Student: The target is an HPr family phosphocarrier protein from Cystobacterineae.

Target sequence: MSSESAESEFTILNQLGLHARAAAQLVQLANRCKCDVTLKTDSDDSESVNGKSIMGVLMLAAAQGQVLTVSAVGPGAADCVREIGELIANRFGEAQ

Starting nanobody: QVQLQESGGGLVQAGGSLRLSCAASGRTSSIVEMGWFRQAPGKEREFVATILLDNDSTYYTDSVKGRFTISRDNAKNTVYLQMNSLKPDDTAVYYCAAVLEFYDSEGNLDYEMYWGQGTQVTVSS

Here is the predicted structure of the unmutated complex.
């Protein structure tokens, strides 16, 4: 089967940004996807991180208002990117 | 509790190689990821490499790709960082890190990161 790919940009909305709990939710979602997931912020143009890695996601330190580029390659890539976007839009389930 | 002990740092000339080791002890069964960070004088700690313990997937920061290799032994208690083609810009204190997963008091899955005390790598030109 041919591999699919998808990429979209999402703005971090929650006040604490991509901190420990938010990072955990993103990584858990990414690990449910069969595709490869790569994340990059607008403040680190040269470096991407593995979206399935807690260390990688925490290292991004994405803050409220920063743009996160989510890229996926493999089965279900479009759905994976959409679901990650929904998680971000819902402020990782945080009230603020 | 997990304790992490790095070893293998030292002084090497540019172009040389070093192999760092990180031995984990304590409650190691909860570790899901191990990796390396580094901190050069006057700079923030930066990610270097990581390995996911469930499937051995690896990830590297761009500046070390092709030169550094992270690996672990079959016992899953020790990770290594093979550093080849070293450059003066690689000079830093290298920290081993481990991610432990746990369930909090509300039953939610969460993660905690543990750090070693660091080992100095100095690359002279």
């Amino acid at each position: 089967m041919s591999s699919e790919s998808a990429e979209s940009e999402f703005t971090i909305l929650n006040q604490l940004g991509l901190h420990a709990r938010a990072a955990a939710q993103l990584v858990q979602l990414a690990n449910r996807c069969k595709c490869d997931v790569t994340l990059k912020t607008d403040s680190d143009d040269s470096e991407s991180v593995n979206g399935k890695s807690i260390m990688g996601v925490l290292m991004l330190a994405a803050a409220q208002g920063q743009v996160l580029t989510v890229s996926a390659v493999g089965p279900g890539a479009a759905d994976c990117v959409r679901e990650i976007g929904e998680l971000i839009a819902n402020r990782f389930g945080e009230a603020q | 509790q997990v304790q992490l002990q790095e070893s293998g740092g030292g002084l090497v000339q540019a172009g040389g190689s070093l192999r760092l080791s990180c031995a984990a002890s304590g409650r190691t069964s909860s570790i899901v990821e191990m990796g390396w960070f580094r901190q050069a004088p006057g700079k923030e700690r930066e990610f270097v490499a990581t390995i996911l313990l469930d499937n051995d997937s690896t990830y590297y920061t761009d500046s070390v790709k092709g030169r550094f290799t992270i690996s672990r032994d079959n016992a899953k208690n020790t990770v290594y960082l093979q550093m080849n083609s070293l450059k003066p810009d690689d000079t830093a204190v290298y920290y081993c890190a481990a991610v432990l997963e746990f369930y909090d008091s509300e039953g939610n899955l969460d993660y905690e990161m543990y750090w070693g005390q660091g080992t100095q790598v100095t690359v002279s030109s």

All structures and changes in binding here are computed predictions, unconfirmed by measurement.

Numbering sequentially along each chain, what does the binder swap Tyr59Thr in CDR2 do?

Tutor: It ranks about the same, so the start remains the working design. Tyr59 lies along the target's Ser48, Val49 and Asn50 loop, hydrogen bonding to its backbone. The shorter threonine touches only Asn50, and the contacts don't explain why that costs so little.

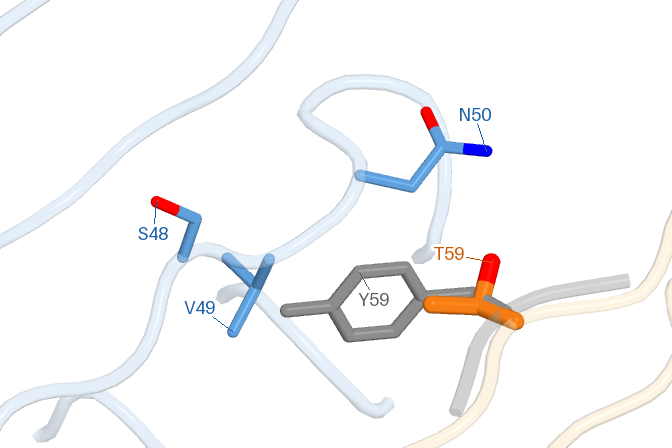
Tyr59Thr near target Ser48, Val49 and Asn50, with the old side chain gray, the new orange and target residues blue. In every panel, a dashed line is a polar contact in that particular model; the text counts only contacts that most of the models share.

Student: What about Asn108Asp in CDR3?

Tutor: The ranking hardly moves, and Asn108 stays. Contact with the target's Arg21 becomes a salt bridge. The binder's Asp104 already pairs with that arginine, so another negative charge may add little.

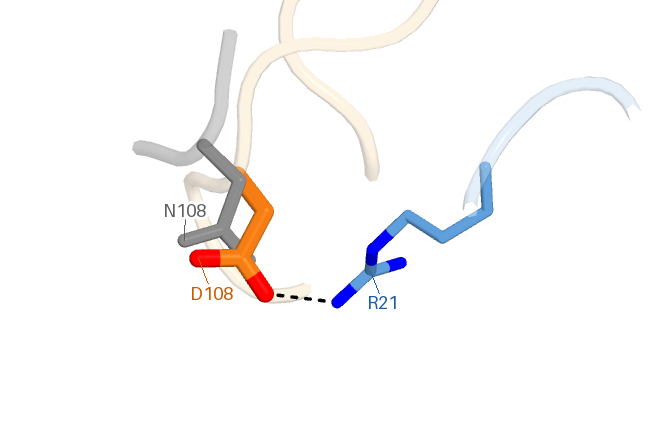
Asn108Asp beside target Arg21.

Student: And Tyr59Trp with Leu100Gln in CDR3?

Tutor: This variant ranks better and becomes the working design. Tryptophan covers the same target loop, keeping the hydrogen bond to Ser48's backbone but not Val49's. The backbone of binder Asp62 gains a hydrogen bond to target Glu47. Position 100 has no lasting target contact either way. The broad ring may suit the loop, but neither swap is isolated.

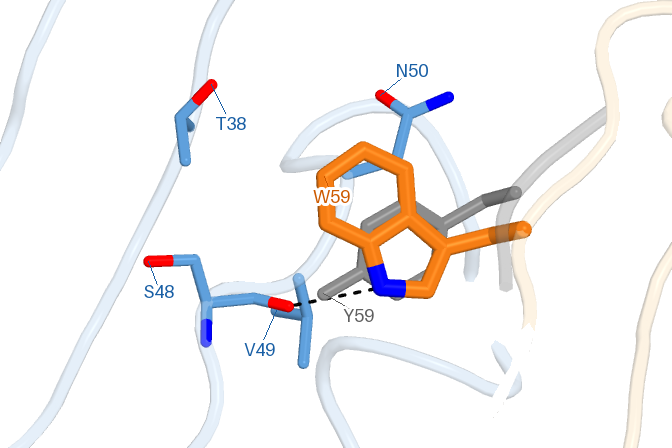
Tyr59Trp with target Thr38, Ser48, Val49 and Asn50.

Student: How does Glu33Ala in CDR1 fare?

Tutor: It ranks worse and is dropped. Glu33 hydrogen bonds to the target's Ser53 and the backbone of Ile54 and Met55, at a helix start where an acid is well suited. Alanine cannot make those bonds and only grazes Met55 and Leu58, with the binder sitting differently.

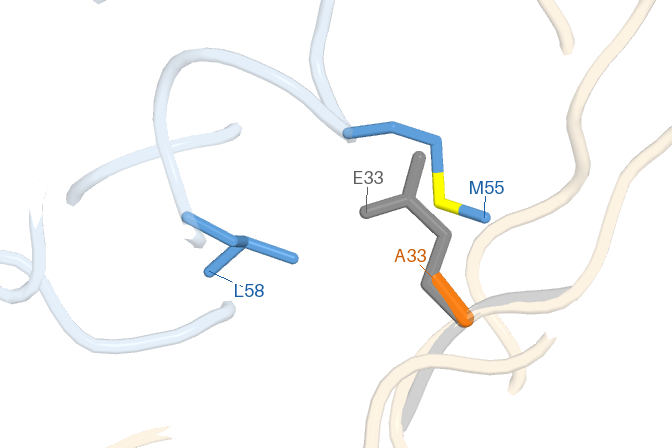
Glu33Ala near target Met55 and Leu58, with the old binder overlaid on the new pose.

Student: What happens with Tyr111Gly and Met113Phe, both in CDR3?

Tutor: The pair ranks worse, so neither is kept. Tyr111 rests against the target's Ala24, Gln28 and Ile54, whereas glycine just brushes Ala20 and Ala24. Phe113 extends methionine's Met55 contact to Ile54 and Leu58. Other CDR3 residues gain contacts, but binder Asp62 loses its bond to Glu47. Uncovering the helical surface may be costly, though either swap could be responsible.

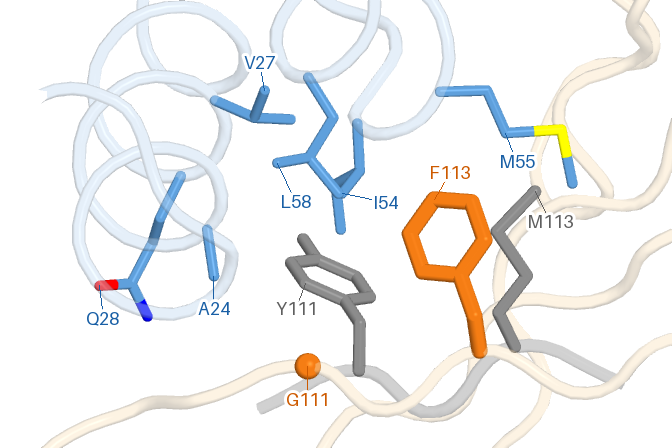
Tyr111Gly and Met113Phe with target Ala24, Gln28, Ile54, Met55 and Leu58.

Student: And Leu109Ile, in the same loop?

Tutor: There is no real change in rank, and leucine stays. Isoleucine, similarly sized and nonpolar, still touches the target's Gln28. A backbone hydrogen bond to that residue disappears, apparently at little cost.

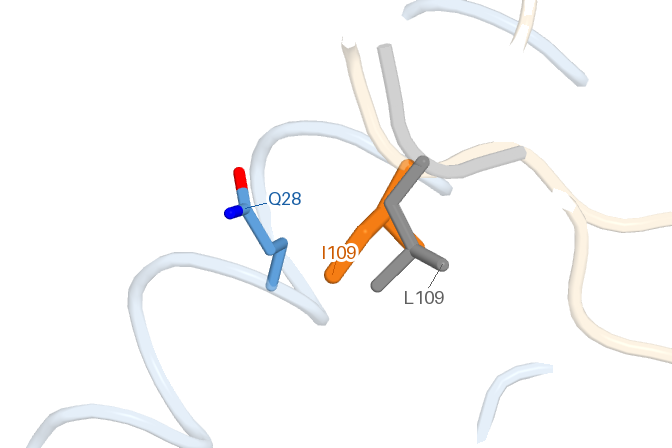
Leu109Ile beside target Gln28.

Student: Suppose Glu33Gly is combined with Tyr111Asn?

Tutor: That ranks about level, leaving the working design unchanged. Glycine gives up Glu33's hydrogen bonds and scarcely reaches target Met55. Asn111 leaves tyrosine's site, bonding to the target's Leu58 backbone and touching Met59 and Ala61. The binder docks differently, so this says little about what either position needs in the usual arrangement.

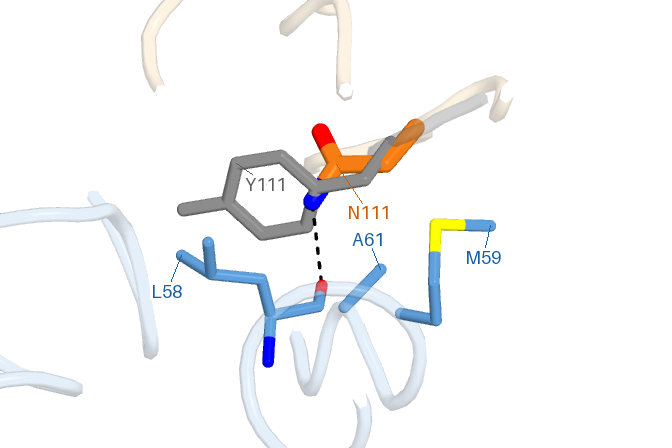
Tyr111Asn near target Leu58, Met59 and Ala61, with the old binder overlaid on the new pose.

Student: What of Leu52Glu in CDR2 with Ala97Arg in CDR3?

Tutor: They rank far worse and are discarded. Binder Leu52 lies against the target's Lys52 and Ser53, while Ala97 sits at the edge of Met55. The variant has no reliably predicted arrangement, so its contacts are unknown. A bulky charge beside nonpolar Met55 could be the trouble, but so could losing the leucine.

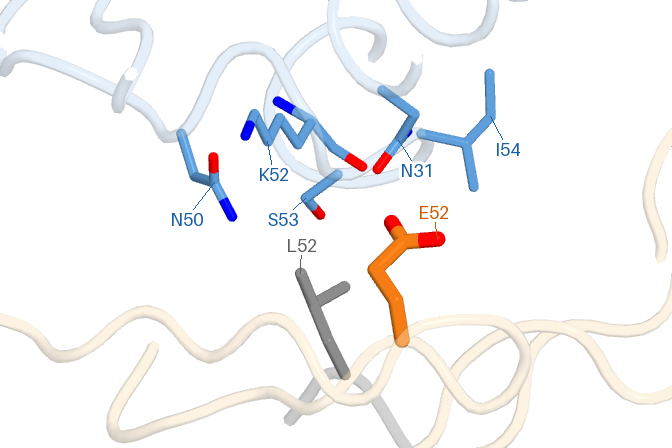
Leu52Glu with target Asn50, Lys52, Ser53 and Ile54.

Student: How about Trp59Leu?

Tutor: Far worse in rank, so tryptophan stays. On the target loop, leucine touches only Val49, losing Ser48, Asn50 and the backbone hydrogen bond. Size alone can't explain this, since threonine was tolerated earlier. Perhaps the loop prefers a side chain able to hydrogen bond.

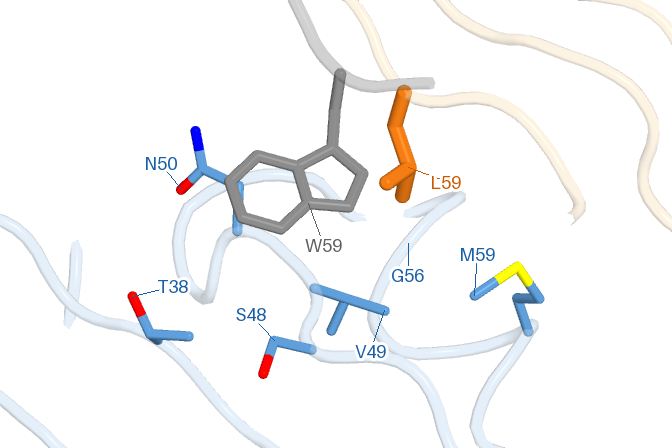
Trp59Leu with target Ser48, Val49, Asn50, Gly56 and Met59.

Student: What does Leu109Tyr do?

Tutor: It ranks better and joins the working design. The backbone hydrogen bond to target Gln28 goes, but the ring spans both Gln28 and Ala24. Binder Tyr111 also gains contact with Ala20 and Leu58. The two rings probably cover this helical face more fully, with the small alanines leaving them room.

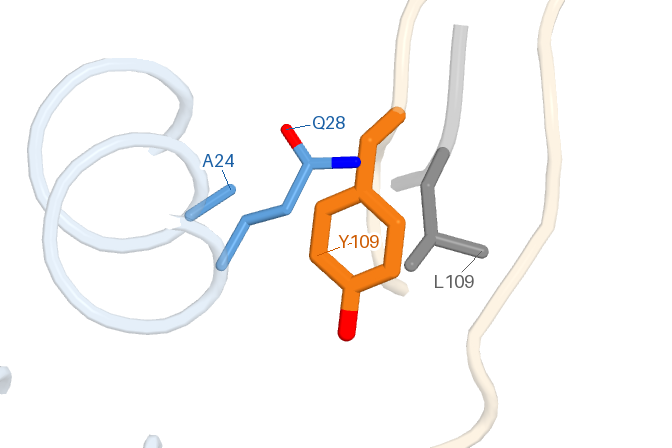
Leu109Tyr against target Ala24 and Gln28.

Student: And Trp59Leu together with Asp104Trp in CDR3?

Tutor: This combination ranks far worse and is set aside. Leu59 again touches only target Val49. Trp104 trades the Arg21 salt bridge for no lasting contact. Binder Asp110 also loses its bridge to Arg21, while Leu52 and Tyr109 lose contacts. Trp59Leu was already very costly alone, so the share due to Asp104Trp is unclear.

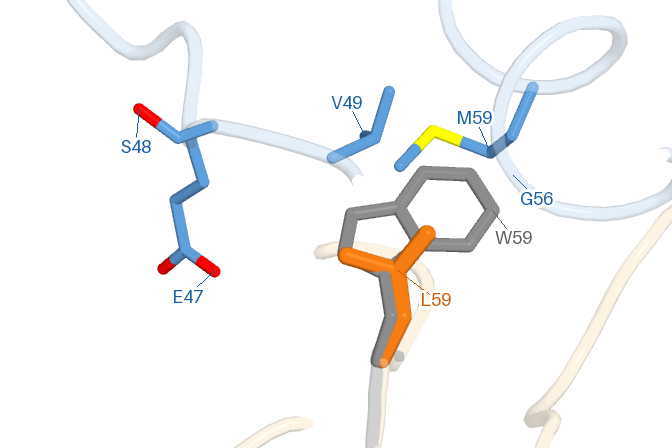
Trp59Leu near target Glu47, Ser48 and Val49, with the old binder overlaid on the new pose.

Student: What about Gly35Asp in CDR1?

Tutor: The variant ranks worse, and glycine stays. Aspartate presses against the target's Met55, which glycine only skims. Binder Met113 and Trp115 gain contacts, but Asp104 and Asp110 lose their salt bridges to Arg21. A charge against methionine is probably unfavorable and may shift the fit.

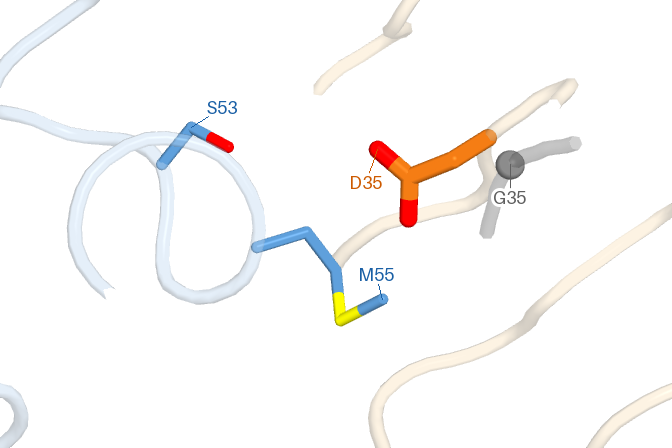
Gly35Asp near target Ser53 and Met55.

Student: How does Glu33His turn out?

Tutor: It ranks far worse and isn't kept. Glutamate's bonds to target Ser53 and the Ile54 backbone give way to a complex that can't be modelled with confidence. A bulky, largely neutral ring may fit this helix start poorly, though no contacts are available to show it.

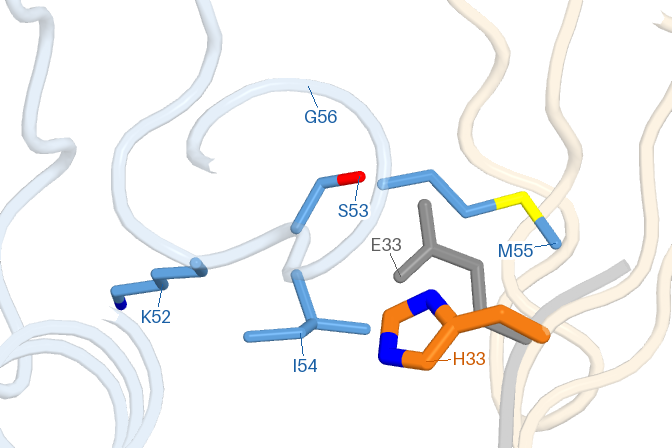
Glu33His with target Lys52, Ser53, Ile54, Met55 and Gly56.

Student: And Tyr111Phe?

Tutor: This one ranks better and is carried into the working design. Both rings touch the target's Ala20, Ala24, Ile54 and Leu58, so the contacts alone don't explain the gain. That patch is nonpolar, and removing the hydroxyl plausibly avoids burying a polar group without a partner.

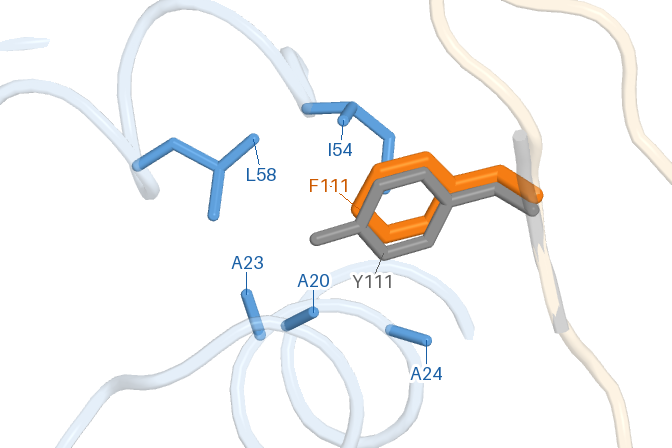
Tyr111Phe among target Ala20, Ala23, Ala24, Ile54 and Leu58.

Student: What happens with Tyr109Arg?

Tutor: The ranking is far worse, so tyrosine remains. Arginine makes only glancing contact with the target's Ala24 and Gln28, where the ring sits snugly. A flexible, charged chain seems a poor cover for this uncharged spot.

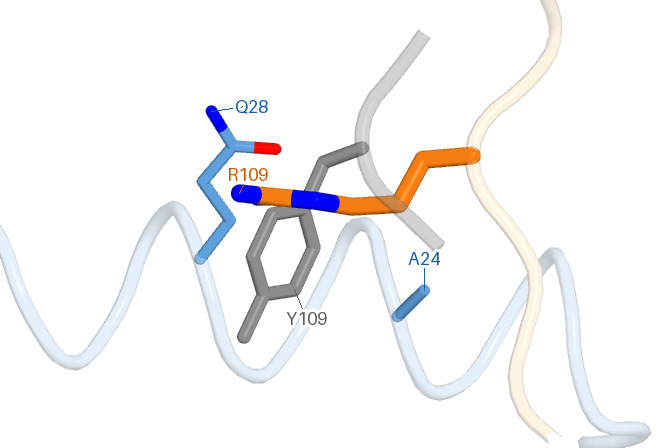
Tyr109Arg near target Ala24 and Gln28.

Student: And Tyr109Lys?

Tutor: Lysine ranks worse, though less severely than arginine, and is dropped. It keeps target Gln28 but loses Ala24. Leucine and isoleucine lacked that Ala24 contact too, which suggests it is part of tyrosine's advantage.

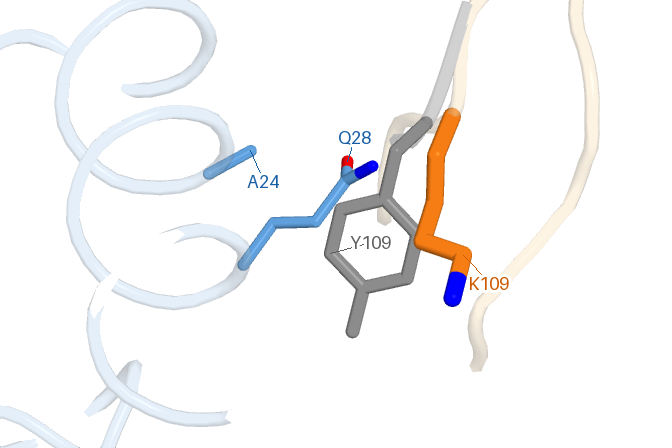
Tyr109Lys near target Ala24 and Gln28.

Student: What about Glu106Asp in CDR3?

Tutor: It ranks much the same, and Glu106 stays. Neither acid has a persistent target contact, so shortening the chain while keeping its charge probably leaves the interface undisturbed.

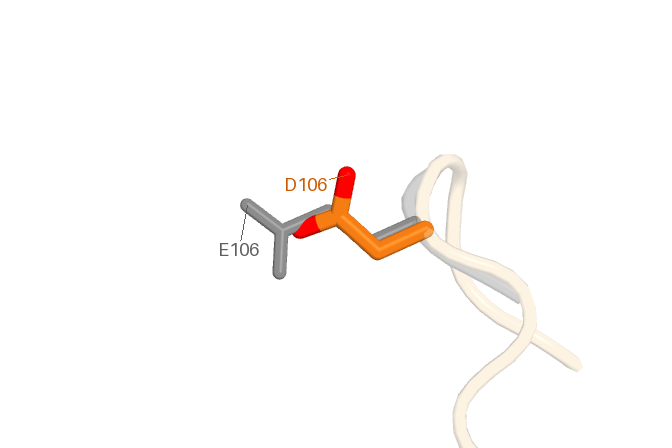
Glu106Asp, with no target residue close enough to draw.

Student: And Glu33Gln with Ala98Val in CDR3?

Tutor: Together they rank far worse, and neither is adopted. Glutamine keeps the hydrogen bonds to target Ser53 and Ile54, and valine, like alanine, hardly meets Met55. Binder Leu52 loses contact with target Lys52. Such small contact changes don't explain the drop. Either the lost charge or valine's bulk might.

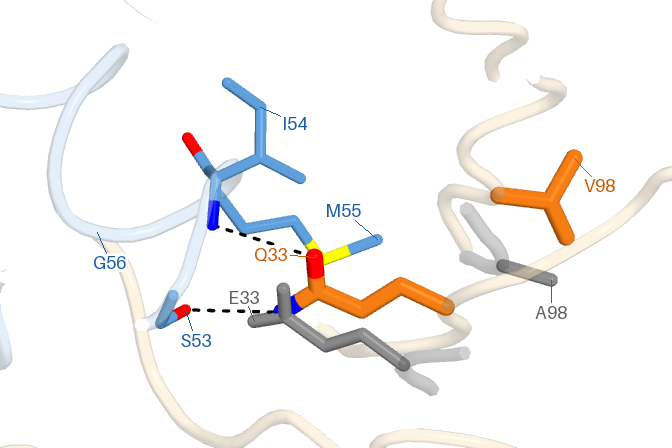
Glu33Gln and Ala98Val with target Ser53, Ile54, Met55 and Gly56.

Student: Which design comes out best overall?

Tutor: The one carrying Tyr59Trp, Leu100Gln, Leu109Tyr and Tyr111Phe. It ranks far better than the start, with a confidently predicted interface.

Final sequence: QVQLQESGGGLVQAGGSLRLSCAASGRTSSIVEMGWFRQAPGKEREFVATILLDNDSTWYTDSVKGRFTISRDNAKNTVYLQMNSLKPDDTAVYYCAAVQEFYDSEGNYDFEMYWGQGTQVTVSS

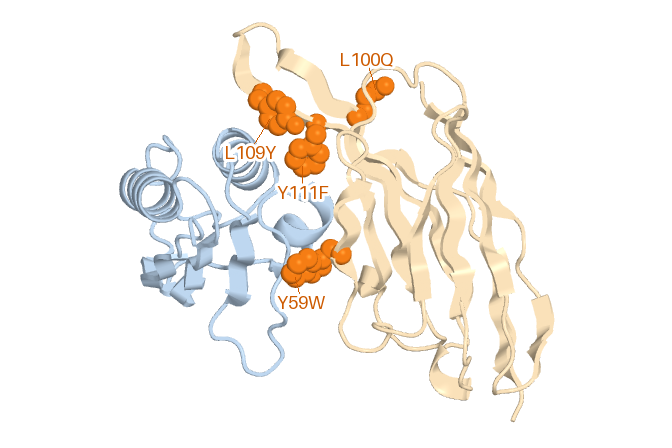
The final complex, with the target pale blue, the binder pale orange and side chains differing from the start as orange spheres.

Student: So what does this target want from a binder?

Tutor: The predictions favor aromatic cover on its helices: Phe111 over Ala20, Ala24, Ile54 and Leu58, and Tyr109 over Ala24 and Gln28. They favor Trp59 along the Ser48 to Asn50 loop and, in this pose, Glu33 bonding to Ser53 and the Ile54 backbone.

The modelled interface also surrounds target Met55 and Met59 with the binder's nonpolar Phe37, Phe47, Val99 and Met113. Binder Leu52 lies against target Lys52 and Ser53, Thr61 and Asp62 bond to Glu47, and Asp104 pairs with Arg21, where an extra acid at 108 adds little.

The predictions argue against positive charge at binder position 109, leucine at 59, alanine or histidine at 33, and aspartate at 35, beside the target's Met55.